# Reading an antibody interface on a GYD domain protein

The target is a GYD domain-containing protein from Nitrospina sp., and the sequence here may cover just one domain of it. The site spans a helix rich in glutamate and lysine, the turn that follows it, and neighbouring strands and loops. The binder is an antibody Fv.

Target sequence: MAKYHILGKFTDQGIKNVKETVKRSERFEEMAKGKGVEITEIMWLLGEHDVFCIAEAENDQTVTALLLQAGSLGFLTTSTSRAFTRDEMEDIVKQMN

Starting design: VH: QVQLVQSGAELKKPGSSVKVSCKASGYTSPKLILNWVKQAPGQGLEWIGRIDINNGKTHYNQDFKDKATLTVDKSTNTAYMELSSLRSEDTAVYYCARSFASSLADWGQGTLVTVSS VL: DIQMTQSPSTLSASVGDRVTITCKASENINNHLSWYQQKPGKAPKLLIYGASLLKTGVPSRFSGSGSGTDFTLTISSLQPDDFATYYCGQGYTKVLTFGQGTKVEVK

Here is the predicted structure of the unmutated complex.
């Protein structure tokens, strides 16, 4: 399973309706499960970004489909990175040279 | 890479109880939900319930609410299922399985519980 | 609880055949459907999740389709390793339910 680090910023629509943010996150998790993505962490942030989550999925395509569908609702824009665990990074480093 | 290892086979008398364990290893996610599934000899799969190993929250199939009790030891990533007041119809293989999205992605090897007088 | 109805209960087939198994849910489950393979004396194995997503390591001859209430598992060209019992299962509700199973056996 691949891990993904996802940062979100509220759109104007998202912040105007911020009282719904927790309920929206629950609906997002249900949507994710239907697309074969498990959300393992969700937190709201004080700073440049407003939300972060960690996702697990088998490939980039399933995460991309989820994020496009969720993003089309107009509440968040997201920035996503493929994340590597310590064990994965140790294996990657062995492939140098 | 998640491995689920279950406790060994049990032979029990009617009216007794049994506690089956399921230990998870190779898992790095903070979200670990373990399900229990019954399969009687020659029969299909029947979901018993699930437990979140981190907070102990359970959900039960109504048919098993008075039969099965799910507990966890989160320090060892081990889930337990206790079956009470055993009857012959409780004879089955019991599987533990890890939730992933809307599915059961990783399965233990199964634990045979035989109830015989 | 959502009832899952598989058909057929038993299917006789030869190596190379196209095999189709159906699963019907009593209520809309969107795409929260999985397919499992089980061989005698072994635990079930996840093949398909999200109705159509192939689990890593599962041969591409397996495919899933459908949404809502009607779902299909297809094996495009049956191999000797594919003789087994197949179950559908839904994870849409808090209570998971399975179909009764379809045994695929040698013709």
């Amino acid at each position: 399973m691949a891990k993904y680090h996802i940062l979100g910023k509220f759109t104007d629509q998202g912040i105007k309706n911020v009282k719904e943010t927790v309920k929206r996150s629950e609906r997002f998790e249900e949507m994710a499960k239907g697309k074969g993505v498990e959300i393992t962490e969700i937190m709201w942030l004080l700073g440049e970004h407003d939300v972060f989550c960690i996702a697990e999925a088998e490939n980039d395509q399933t995460v991309t489909a989820l994020l496009l569908q969720a993003g089309s609702l107009g509440f968040l824009t997201t920035s996503t990175s493929r994340a590597f665990t310590r064990d994965e990074m140790e294996d990657i480093v062995k492939q140098m040279n | 890479q998640v491995q689920l290892v279950q406790s060994g086979a049990e032979l029990k008398k009617p009216g007794s109880s049994v506690k089956v364990s399921c230990k998870a290893s190779g898992y790095t996610s903070p979200k670990l939900i373990l399900n229990w599934v019954k399969q009687a000899p020659g029969q299909g799969l029947e979901w018993i319930g699930r437990i979140d190993i981190n907070n102990g929250k359970t959900h039960y199939n109504q048919d098993f609410k008075d039969k099965a009790t799910l507990t966890v030891d989160k320090s060892t990533n081990t889930a337990y299922m206790e079956l009470s007041s055993l009857r012959s119809e409780d004879t089955a293989v019991y599987y533990c399985a890890r939730s992933f999205a809307s599915s059961l992605a990783d399965w233990g090897q199964g634990t045979l519980v035989t109830v015989s007088s | 609880d959502i009832q899952m109805t598989q058909s057929p209960s038993t299917l006789s087939a030869s190596v190379g055949d196209r095999v189709t198994i159906t699963c019907k849910a009593s209520e809309n489950i969107n795409n929260h459907l999985s397919w499992y393979q089980q061989k005698p004396g072994k635990a079930p194995k996840l093949l398909i999740y999200g109705a159509s997503l192939l689990k890593t390591g599962v041969p591409s001859r397996f495919s899933g389709s459908g949404s809502g209430t009607d779902f299909t598992l297809t094996i495009s060209s049956l191999q000797p390793d594919d003789f087994a019992t197949y179950y559908c299962g839904q994870g849409y509700t808090k209570v998971l339910t399975f179909g009764q199973g379809t045994k695929v056996e040698v013709k």

All structures and effects here are computed: a prediction decides each outcome, and nothing is measured in an assay.

Binder residues carry H: for the heavy chain or L: for the light, and unprefixed residues belong to the target. Numbering is sequential along each chain. Each variant is built from, and compared with, the best design so far, called the parent.

## 1. H:Y27F + H:F100S

H:Tyr27 in CDR-H1 has no steady target contact, while H:Phe100 in CDR-H3 rests against Met1, Gly36, Glu38 and Glu56. With both replacements in place, predicted binding is weaker than for the parent.

The variant cannot be placed on the target with confidence. Losing a broad aromatic surface is the likelier cause, though the pair hides each replacement's share.

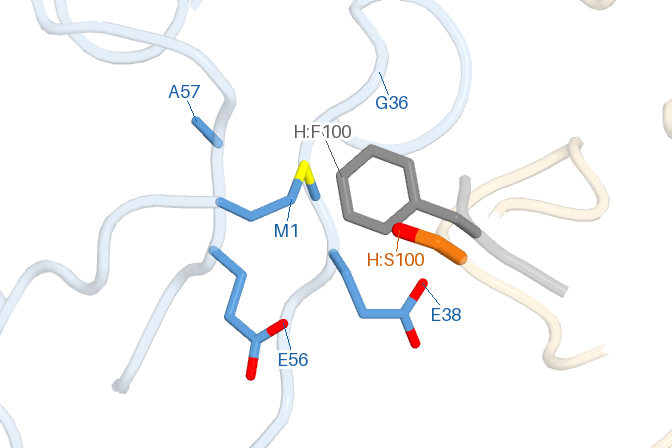
H:F100S beside Met1, Gly36, Glu38, Glu56 and Ala57, with the old side chain gray, the new one orange and target residues blue. In every panel, a dashed line is a polar contact in that particular model; the text follows the consensus of the predictions, so the two can differ.

## 2. L:K55Y

L:Lys55 in CDR-L2 forms a salt bridge with Glu58. Tyrosine here weakens predicted binding.

No reliable pose emerges. A neutral ring probably makes a poor substitute for a flexible positive charge beside this carboxylate.

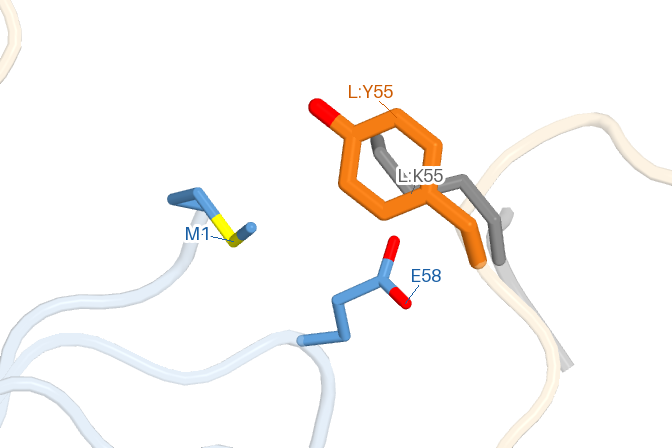
L:K55Y laid onto the parent's pose, near Met1 and Glu58.

## 3. H:S29F

H:Ser29 in CDR-H1 hydrogen-bonds to Glu56. With H:S29F, predicted binding weakens.

The modelled complex is uncertain. Phenylalanine has no hydroxyl to offer the glutamate, and its bulk may also crowd the strands.

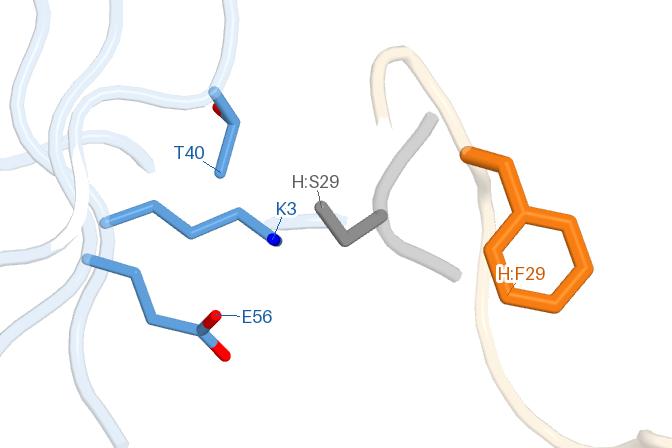
H:S29F with Lys3, Thr40 and Glu56.

## 4. H:A105I + L:V95S

Neither H:Ala105 in CDR-H3 nor L:Val95 in CDR-L3 touches the target consistently. The sequence containing both replacements is predicted to bind far more tightly, and it becomes the parent.

H:Ile105 reaches Met1, while L:Ser95 makes no steady contact. Elsewhere, L:Tyr92 gains a hydrogen bond to Glu30, and three contacts drop out: H:Phe100 with Gly36, L:Leu53 with Thr62, and the L:Lys55 salt bridge. Hydrophobic packing on methionine may help, as may a shift in the loops, but neither replacement can be credited alone.

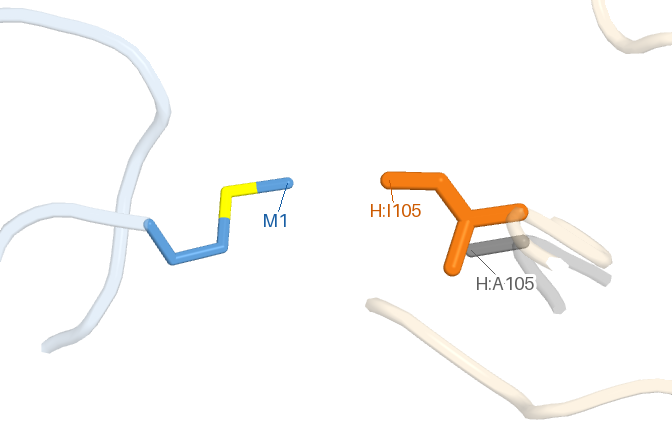
H:A105I with Met1.

## 5. H:A101P

H:Ala101 in CDR-H3 lies against Lys33 and Gly36, and its backbone hydrogen-bonds to Glu38. The predicted result for H:A101P is a large loss of binding.

The variant finds no convincing pose. Proline lacks an amide hydrogen and restricts the backbone, either of which could spoil the bond to Glu38.

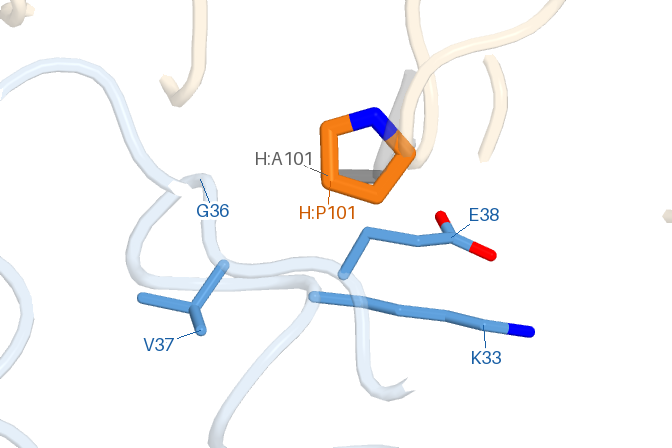
H:A101P among Lys33, Gly36, Val37 and Glu38.

## 6. L:N31D

In the parent, L:Asn31 of CDR-L1 touches Gly34 and hydrogen-bonds to its backbone. With L:N31D in place, predicted binding is stronger, and the replacement is carried forward.

Aspartate keeps the packing on Gly34 and trades the hydrogen bond for a salt bridge with Lys35. A negative charge near that lysine probably helps, at almost no change in size.

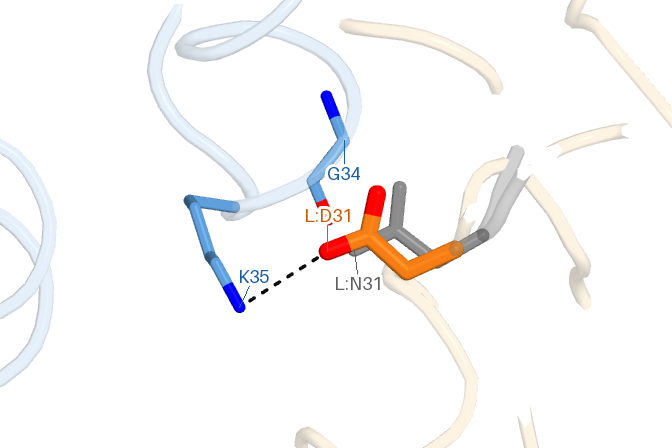
L:N31D with Gly34 and Lys35.

## 7. H:D52N

H:Asp52 in CDR-H2 has no lasting contact with the target. Asparagine here sharply weakens predicted binding.

The pose becomes unreliable, and target contacts do not explain why. The aspartate may help organize the antibody's own loops.

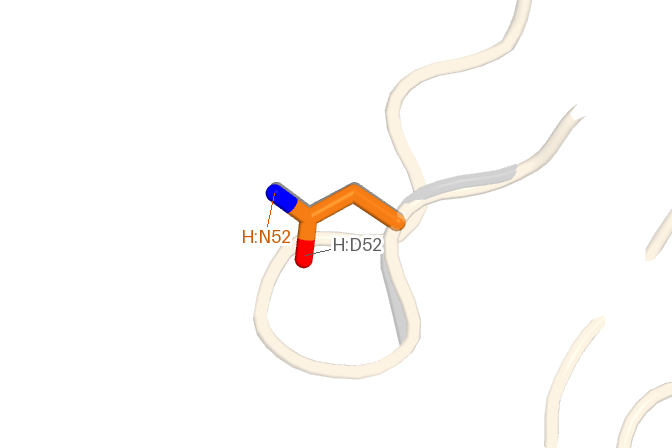
H:D52N laid onto the parent's pose, with no target residue close enough to draw.

## 8. H:K31H

H:Lys31 in CDR-H1 forms salt bridges with Glu29 and Glu38 and packs along the latter, although it also sits near the like charge of Lys33. With H:K31H, predicted binding falls steeply.

No trustworthy complex results. Histidine is shorter and mostly neutral, so it probably cannot serve both glutamates.

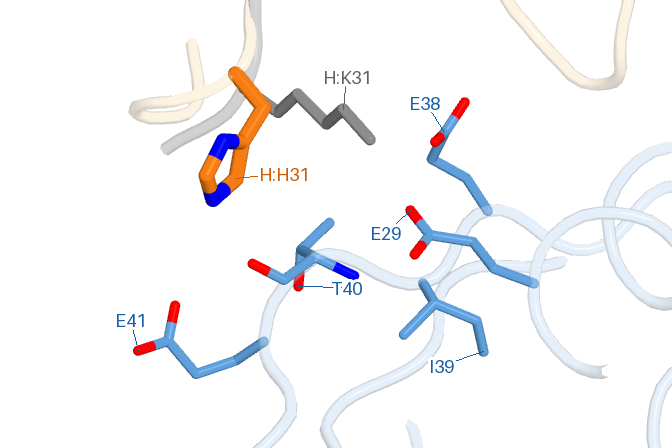
H:K31H laid onto the parent's pose, with Glu29, Glu38, Ile39, Thr40 and Glu41.

## 9. H:F100Y + L:L53F

H:Phe100 now contacts Met1, Glu38 and Glu56, and L:Leu53 in CDR-L2 leans on Lys35. The sequence containing both replacements is predicted to bind far more loosely.

Its placement on the target is uncertain. Both side chains grow, and the tyrosine hydroxyl or the new light-chain ring may not fit; this variant cannot say which.

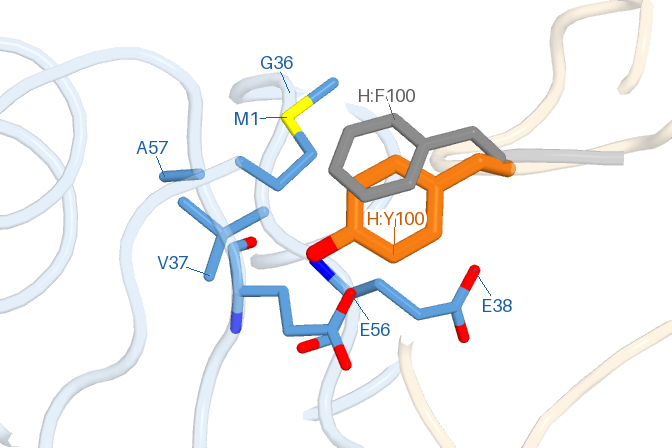
H:F100Y laid onto the parent's pose, with Met1, Gly36, Val37, Glu38, Glu56 and Ala57.

## 10. L:N30K

L:Asn30 in CDR-L1 hydrogen-bonds to Glu30 on the target's helix. The binding prediction for L:N30K is a gain, making this the new parent.

Lysine turns that contact into a salt bridge. The likely benefit is charge matching: L:Lys30 and L:Asp31 now face Glu30 and Lys35, respectively.

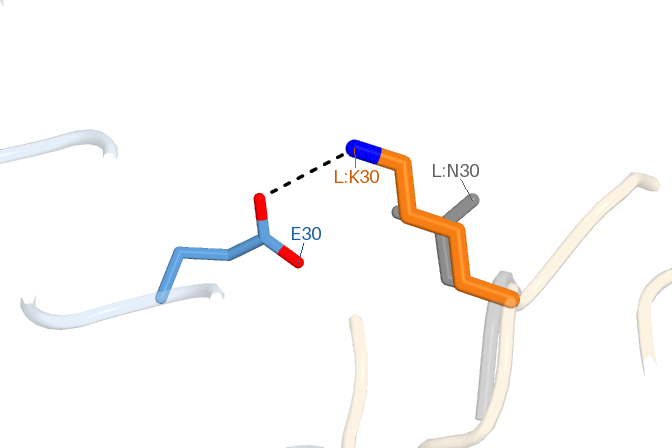
L:N30K with Glu30.

## 11. L:Y49E + L:Y92L

The framework residue L:Tyr49 covers Gly36 and Glu58 and hydrogen-bonds to the latter, while L:Tyr92 in CDR-L3 rests on Glu30. With these replacements in place, predicted binding is much weaker than for the parent.

L:Glu49 still touches Gly36 but brings a negative charge close to Glu58. L:Leu92 keeps the contact with Glu30. H:Ser102 gains packing on Lys33, as does L:Leu53 on Lys35. Repulsion in place of a hydrogen bond is the most plausible cause, though the leucine may contribute.

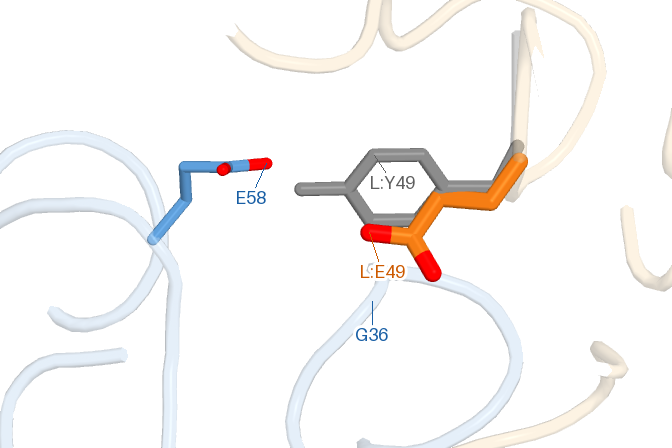
L:Y49E with Gly36 and Glu58.

## 12. H:S102A + L:L53N

H:Ser102 in CDR-H3 only grazes Lys33 and Gly34, and L:Leu53 now just brushes Lys35, Gly36 and Thr62. Together, the replacements weaken predicted binding.

H:Ala102 packs against Lys33, L:Asn53 keeps only a faint contact with Lys35, and H:Lys31 is no longer close to Lys33. These small shifts do not clearly explain the loss.

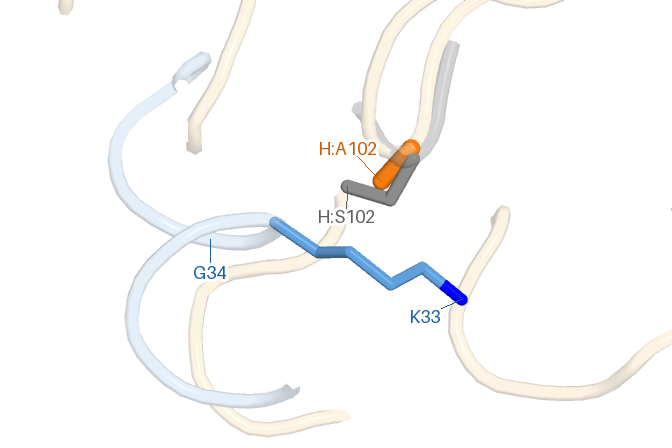
H:S102A with Lys33 and Gly34.

## 13. L:D31E

L:Asp31 sits against Gly34 and pairs with Lys35. With L:D31E, predicted binding holds about steady, and the parent stays.

Glutamate keeps the Gly34 contact, but the salt bridge disappears, as does a hydrogen bond from L:His32 to the Glu30 backbone. This suggests that negative charge in the area matters more than one exact pairing.

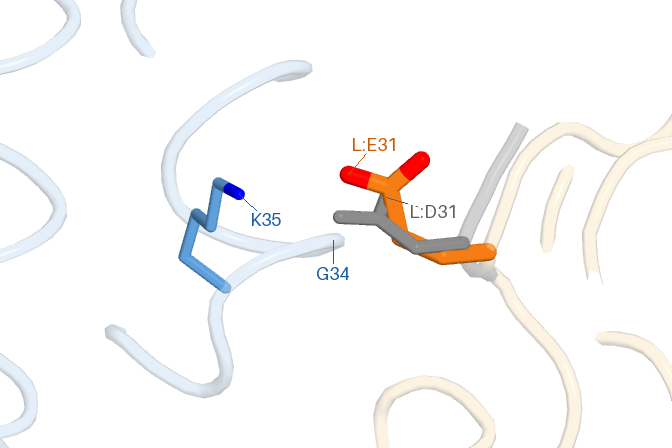
L:D31E with Gly34 and Lys35.

## 14. H:S102P

H:Ser102 makes only glancing contact with Lys33 and Gly34. The sequence containing H:S102P is predicted to bind much more loosely.

No dependable pose is found. With so little direct contact to lose, proline more likely distorts CDR-H3 beside H:Phe100 and H:Ala101.

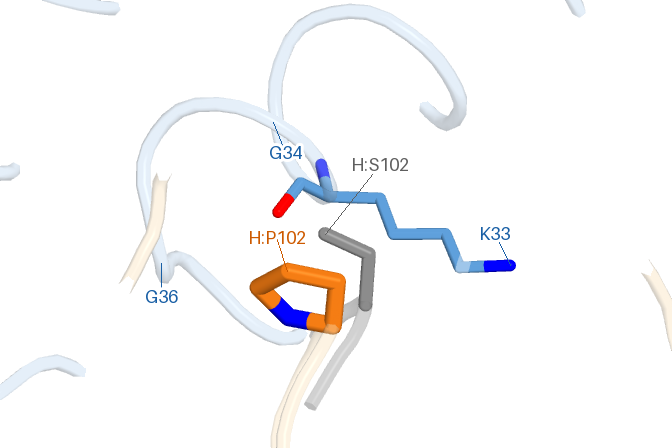
H:S102P with Lys33, Gly34 and Gly36.

## 15. L:L54Y

L:Leu54 in CDR-L2 lightly touches Glu58. The predicted result for L:L54Y is a loss of binding.

Tyrosine makes no steady target contact. So small a change in contacts explains little, but the ring might disturb the loop carrying L:Lys55 and L:Thr56.

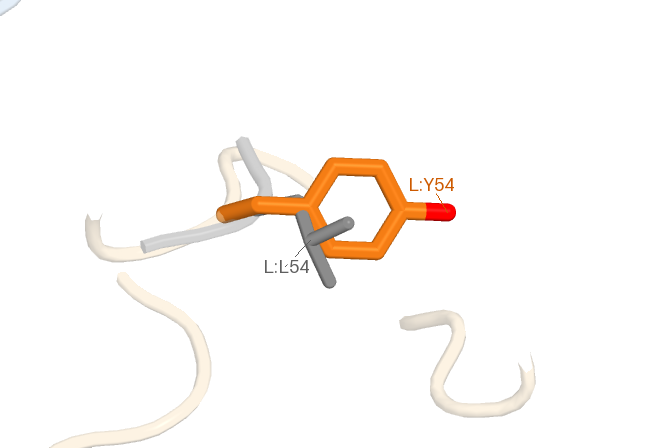
L:L54Y, with no target residue close enough to draw.

## The final design

The best design is variant 10, carrying H:A105I + L:N30K + L:N31D + L:V95S. Its interface is modelled confidently, and it is predicted to bind far better than the starting design. In this model the L:Lys55 salt bridge is back, while the contact between H:Ile105 and Met1 does not persist.

Final sequence: VH: QVQLVQSGAELKKPGSSVKVSCKASGYTSPKLILNWVKQAPGQGLEWIGRIDINNGKTHYNQDFKDKATLTVDKSTNTAYMELSSLRSEDTAVYYCARSFASSLIDWGQGTLVTVSS VL: DIQMTQSPSTLSASVGDRVTITCKASENIKDHLSWYQQKPGKAPKLLIYGASLLKTGVPSRFSGSGSGTDFTLTISSLQPDDFATYYCGQGYTKSLTFGQGTKVEVK

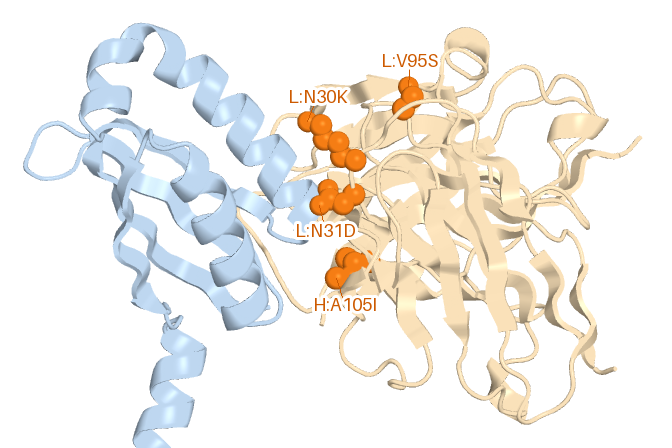
The final complex, with the target pale blue, the binder pale orange and side chains that differ from the start as orange spheres.

## What this target wants

The predictions favor matched charges: lysine at H:31 for Glu29 and Glu38, lysine at L:30 for Glu30, and either acidic residue at L:31 near Lys35. Around Glu58 they favor lysine at L:55, alongside hydrogen bonds from L:Tyr49 and L:Thr56. Glu56 suits the small hydroxyl side chain of H:Ser29.

In the modelled packing, H:Phe100 covers Met1, Glu38 and Glu56, H:Ala101 fits against Lys33 and Gly36 while its backbone bonds to Glu38, and L:His32 and L:Tyr92 meet the helix. H:Ile105 and L:Ser95 are favored as a pair.

The predictions argue against proline at H:101 or H:102, aromatic rings at H:29, L:54 or L:55, and neutralizing H:Lys31 or H:Asp52. Evidence from paired replacements also cautions against changing H:Phe100 or placing an acid beside Glu58.